Biochemist: The target is a type II toxin-antitoxin system RelE/ParE family toxin from Prevotellaceae: MAEIVVHKLYEEKERQYIIDAYENFGKKTARKWKEELMKIQNFLKKYPEGKPPFLGAPKFSYLLRGANFMRNFKLVYYYDESLDVVHIVDIWDMRQNPKRFSVSKYK

The starting design is a 65-residue minibinder: MSSRKVVDDSEPLGRGLRLLAEAIAYYLLSMSASGEEAERAEREADRLLAAAQRNFNEHEAEVRQ

Structure prediction before any mutation:
Amino acid sequence: MAEIVVHKLYEEKERQYIIDAYENFGKKTARKWKEELMKIQNFLKKYPEGKPPFLGAPKFSYLLRGANFMRNFKLVYYYDESLDVVHIVDIWDMRQNPKRFSVSKYK
Amino acid sequence: MSSRKVVDDSEPLGRGLRLLAEAIAYYLLSMSASGEEAERAEREADRLLAAAQRNFNEHEAEVRQ
Repeated sequence: MAEIVVHKLYEEKERQYIIDAYENFGKKTARKWKEELMKIQNFLKKYPEGKPPFLGAPKFSYLLRGANFMRNFKLVYYYDESLDVVHIVDIWDMRQNPKRFSVSKYK
Repeated sequence: MSSRKVVDDSEPLGRGLRLLAEAIAYYLLSMSASGEEAERAEREADRLLAAAQRNFNEHEAEVRQ
């Protein structure tokens, strides 16, 4: 099975989404966020190429794929076949303005 | 089932992942913008992607040692 690798900033963002779900919608919604993310990661360990391309392959050295969850979110990742590693890159809210989202996150 | 490796900017794989996330964000911005703003966003995305690729290459070289 493939290994999952994440950046510390991704881990912090994942945790913050779960905290936000708890604060805004309660314990059941936060648990559902955790369960959905765990299901995606367990699926990717077995089937690292099992989700469709998210962004055009010719623009990147790695094929970026996306797993949709919780209606409006996408977990973005790529699979390094030579190392058998899934690199989880980000979680995207597909309704947010990319400019606002990008600038506020990495400054 | 839940174990995963966490990396950060102290190693090339971590720097590569962060830079890639930023590059994708600028690329998406370039697709929603127009004119000079779109061109500037695309150039920034290209710069960040190249930087991400250099870090991924460094990681691969370290793994192959």

How does it sit?

Structural biologist: A short binder strand pairs with target I4, V6 and K8. The first helix lies across target H87, F60 and W92, and the second reaches target F60, S61 and Y78. All structures and changes in binding here are computed, not measured.

Biochemist: The first step edits the binder with R4->M and L20->V. R4 forms salt bridges with target E11 and E14; L20 packs against target F60, Y78 and V89. Better binder or worse?

Structural biologist: Far worse, as predicted, with no reliable pose. Losing the charge or shortening the hydrophobic side chain could each be responsible.

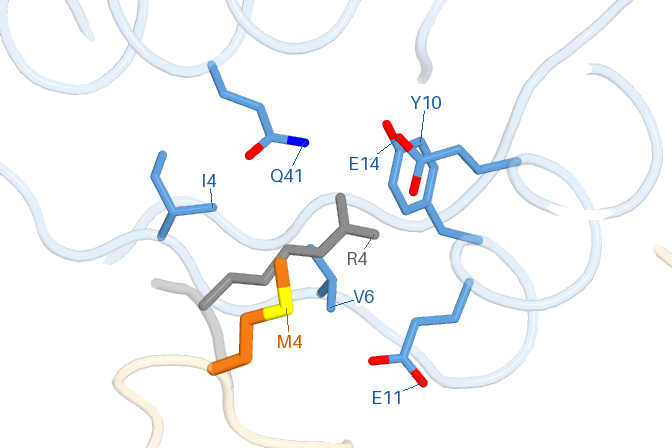
R4->M near target I4, V6, E11, E14 and Q41, with the old side chain gray, the new orange and target residues blue. Here and below, any dashes link polar atoms that lie close in one sampled model; the text counts only contacts that most of the models share.

Biochemist: Binder K5 touches target E3 and V5 while pairing through its backbone. What is the impact of K5->R?

Structural biologist: Predicted binding is essentially unaffected. Arginine keeps the charge and the same contacts. The parent sequence, our best so far, stays.

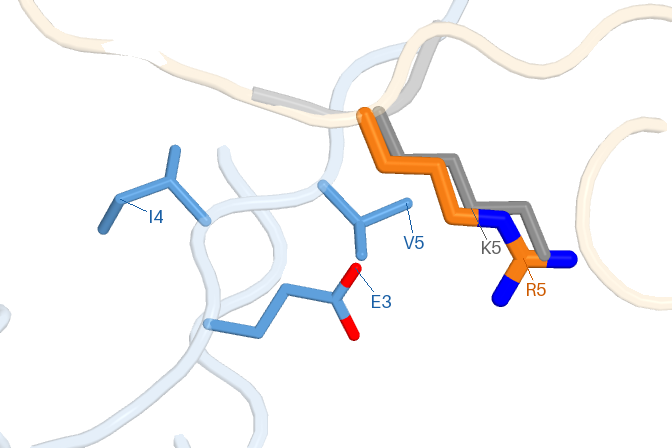
K5->R beside target E3, I4 and V5.

Biochemist: Binder Q53 hydrogen-bonds to target S61. Should we expect Q53->F to improve things?

Structural biologist: No, expect a steep decline. No dependable pose emerges, perhaps because phenylalanine cannot supply that hydrogen bond.

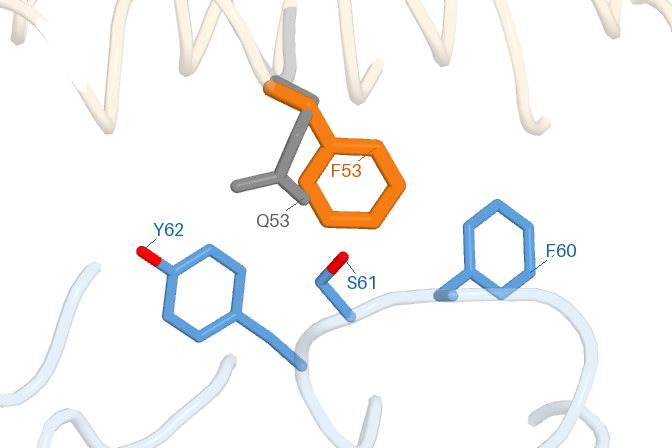
Q53->F, overlaid on the earlier pose, near target F60, S61 and Y62.

Biochemist: Binder G14, in the first helix, only grazes target H7. Is G14->S harmful or helpful?

Structural biologist: Very harmful in the prediction. Serine finds no lasting contact, and binder R4 loses its salt bridge to target E11. The local contacts don't explain so large a drop.

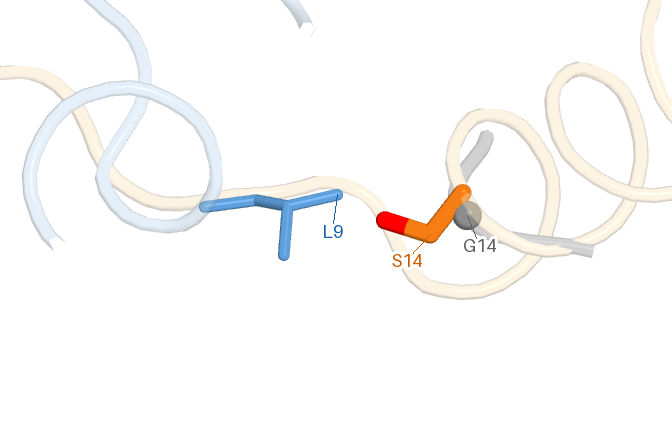
G14->S near target L9, with the old binder overlaid on the new pose.

Biochemist: Binder K5 lies by target E3, and binder D9 hydrogen-bonds to target H7. Do K5->L and D9->Q make a better or worse binder?

Structural biologist: A far worse one, computationally, without a convincing pose. Both edits remove charges around the paired strand, but their effects can't be separated.

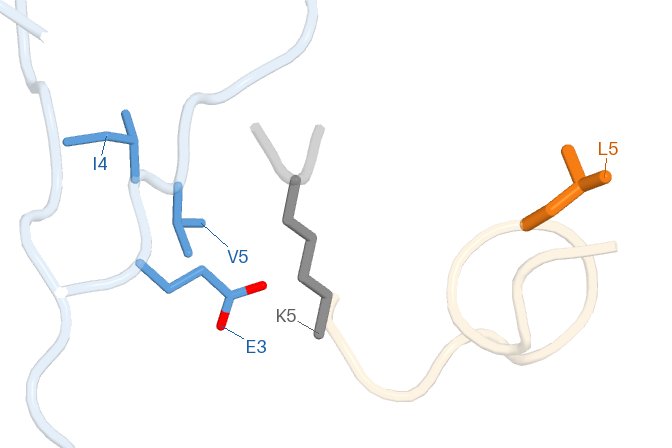
K5->L, overlaid on the earlier pose, beside target E3, I4 and V5.

Biochemist: Binder L49, in the second helix, rests on target F60. How does L49->Y affect binding?

Structural biologist: Predicted strength falls sharply. Tyrosine touches target K59 and F60 and hydrogen-bonds to the K59 backbone, yet distant contacts with target H7, K8 and E11 are lost. The bulky ring may shift the whole binder.

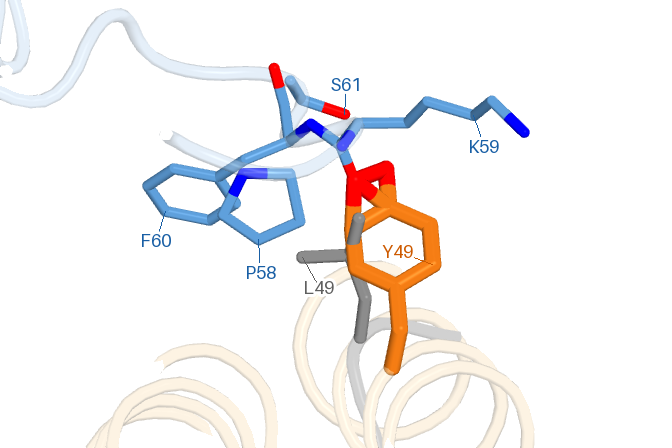
L49->Y beside target P58, K59, F60 and S61.

Biochemist: Binder V6 packs against target V6, K8 and E11; binder E22 has no regular partner. Would V6->Q with E22->R be an improvement?

Structural biologist: No, expect a large decline, with no trustworthy pose. I suspect the loss of valine, which suits strands, though the edit isn't isolated.

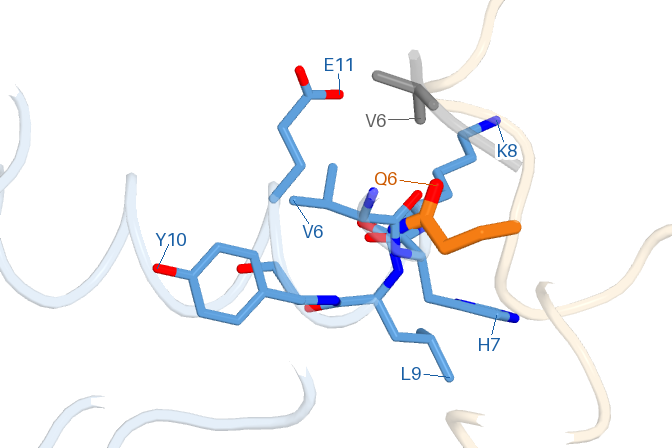
V6->Q, overlaid on the earlier pose, near target V6, H7, K8 and E11.

Biochemist: Take R4->N with V6->E, where both original binder residues contact target V6 and E11. Harmful or helpful?

Structural biologist: Predicted to be very harmful, and the pose is uncertain. Removing a positive charge and adding a negative one probably suits this acidic patch poorly.

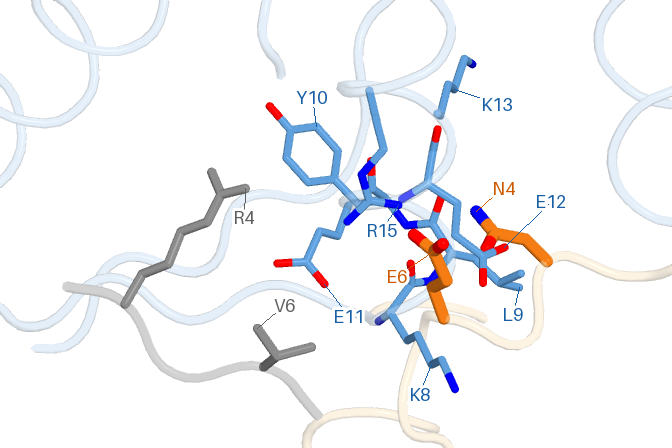
R4->N and V6->E, overlaid on the earlier pose, near target K8, Y10, E11 and E12.

Biochemist: Binder L29 leans on target K99. Is the binder better or worse with L29->I?

Structural biologist: Neither; it is predicted to stay comparable. Isoleucine, similarly sized and nonpolar, keeps that contact.

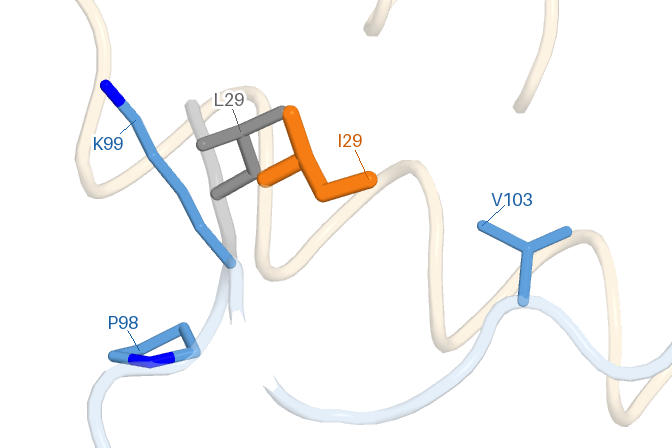
L29->I near target P98, K99 and V103.

Biochemist: And the impact of L28->K together with L29->I? Binder L28 packs against target W92 and P98.

Structural biologist: Computed binding barely changes. Binder K28 still touches target W92 and hydrogen-bonds to target Q96, while binder I29 loses its contact. Lysine's long nonpolar stem may substitute for leucine. We still have the starting sequence as parent.

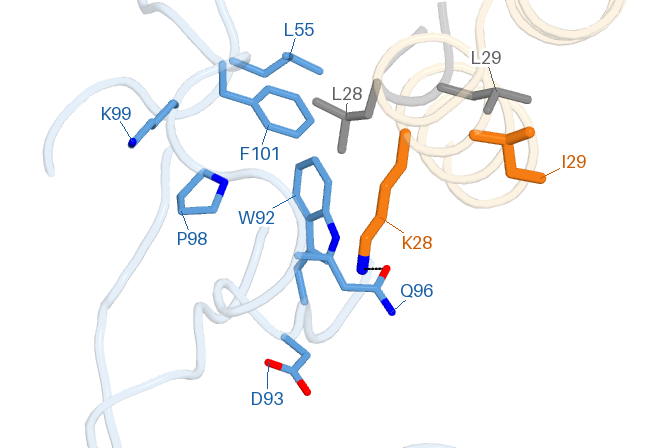
L28->K and L29->I near target W92, Q96, P98 and K99.

Biochemist: Binder Y27 contacts target K59, and binder L49 target F60. Should we expect improvement from Y27->K with L49->V?

Structural biologist: Yes, improvement is expected, and both enter the parent sequence. Each new residue touches target P58, and valine retains target F60. Binder I24 also reaches target P58, and binder M31 target G56. Less bulk may let the helices settle against this loop, though neither edit earns the credit alone.

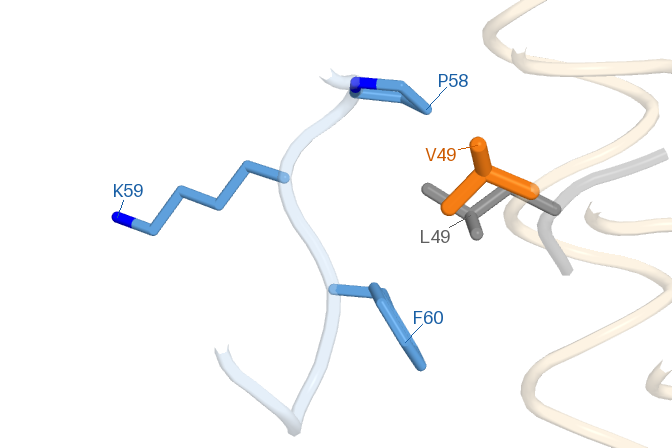
L49->V beside target P58, K59 and F60.

Biochemist: Binder V7 packs against target V5 and pairs with target V6 and K8. Does V7->H harm or help?

Structural biologist: It is modelled as harmful. Backbone pairing survives, but histidine packs against the target's H7 instead of V5, and binder D9 loses its hydrogen bond there. The ring probably disturbs the fit between strands.

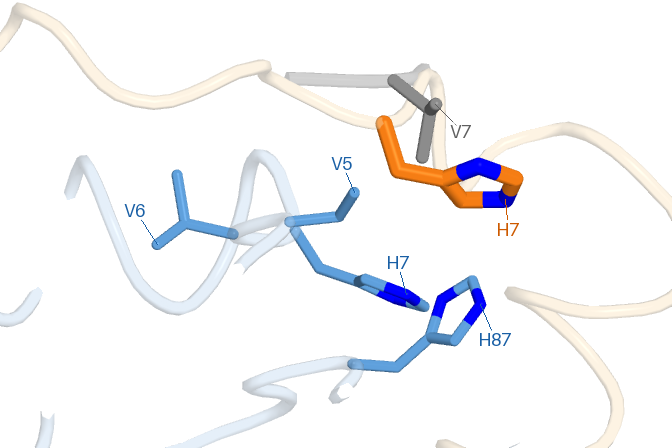
V7->H near target V5, V6, H7 and H87.

Biochemist: Binder E37 forms a salt bridge with target K99, and binder F56 packs against target F60 and Y78. Better or worse with E37->Q and F56->K?

Structural biologist: Far worse, by prediction. Binder Q37 merely brushes target V103, and binder K56 forms a salt bridge with target D80. That apparently cannot repay the lost aromatic packing and original charge pair together.

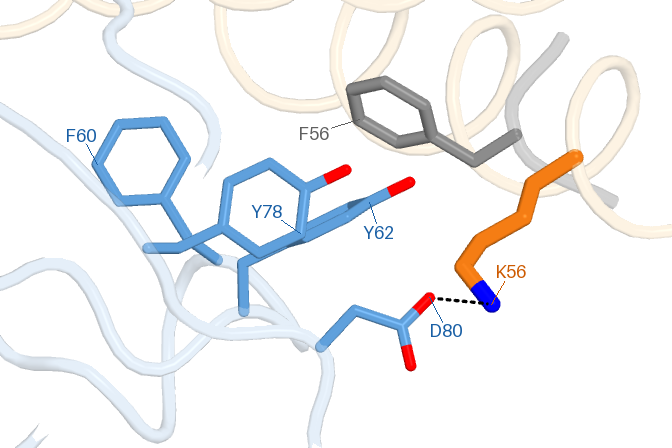
F56->K near target F60, Y62, Y78 and D80.

Biochemist: Binder Q53 hydrogen-bonds to target S61, including its backbone. What does Q53->E do to binding?

Structural biologist: Predicted strength increases, so it joins the parent sequence. Glutamate keeps those bonds and adds packing against target F60, while binder I24 reaches target V89. A carboxylate may accept the hydrogen bonds more strongly, which would also fit phenylalanine's poor showing.

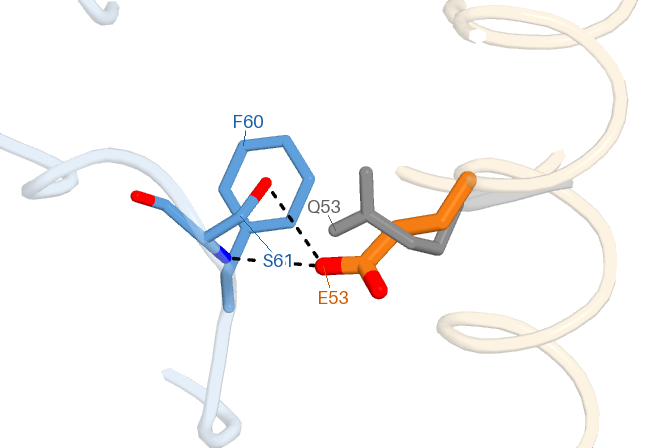
Q53->E beside target F60 and S61.

Biochemist: Binder L17 touches target H87, and binder V49 target P58 and F60. Should L17->M with V49->L improve matters?

Structural biologist: No, expect a decline. Methionine adds target V5 and V6, but leucine loses target P58, and binder I24 loses target F54 and V89. That fits a preference for less bulk at 49, without isolating it.

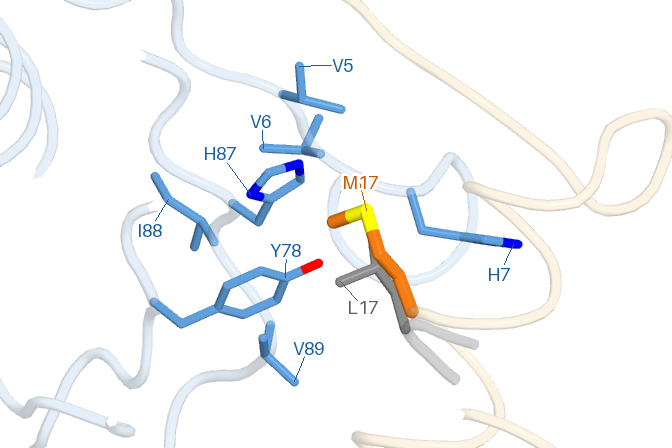
L17->M near target V5, V6, Y78 and H87.

Biochemist: Binder V6 now packs against target K8 and E11. Is V6->N alone harmful or helpful?

Structural biologist: Severely harmful in the model, leaving no credible pose. Asparagine is polar and a poor strand former. Every polar replacement here accompanies a large drop, suggesting that valine supports the pairing.

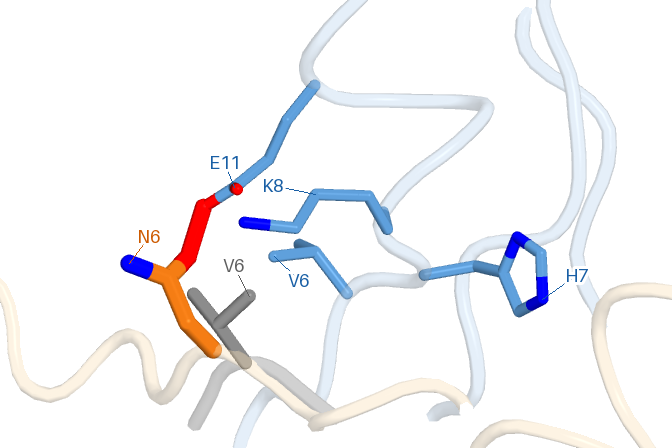
V6->N, overlaid on the earlier pose, near target V6, H7, K8 and E11.

Biochemist: Binder K5 touches target V5, and binder K27 target A57 and P58. Better or worse with K5->R and K27->H?

Structural biologist: Neither; predicted binding stays comparable, and the parent sequence stands. Arginine adds target E3 and histidine hydrogen-bonds to the target A57 backbone, but lost contacts with target F54 and G56 may offset that.

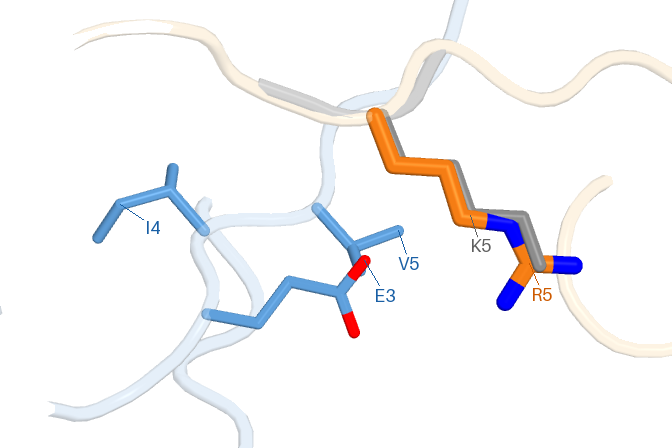
K5->R beside target E3, I4 and V5.

Biochemist: Which design is best overall?

Structural biologist: The one carrying Y27->K, L49->V and Q53->E, predicted to bind far better than the start, with a confidently modelled interface: MSSRKVVDDSEPLGRGLRLLAEAIAYKLLSMSASGEEAERAEREADRLVAAAERNFNEHEAEVRQ

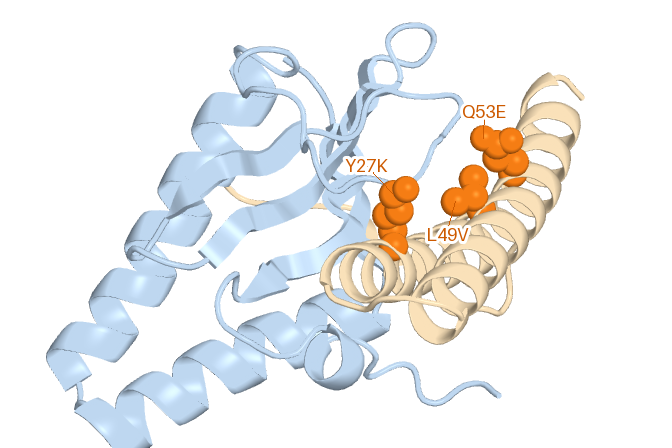
The final complex, target pale blue and binder pale orange, with side chains changed from the start as orange spheres.

Biochemist: So what does this target want?

Structural biologist: The predictions favor a paired strand with valines at binder positions 6 and 7, lysine or arginine at 5, and glycine at 14 in the adjoining helix. They favor glutamate at 53 against target S61, and valine at 49 with lysine or histidine at 27 around target P58.

On evidence from paired edits, they also favor keeping binder R4 by target E11 and E14, and hydrophobic binder L20 and F56 against target F60 and Y78. Binder positions 28 and 29 look more tolerant. They disfavor polar residues at 6 and rings at 7, 49 or 53.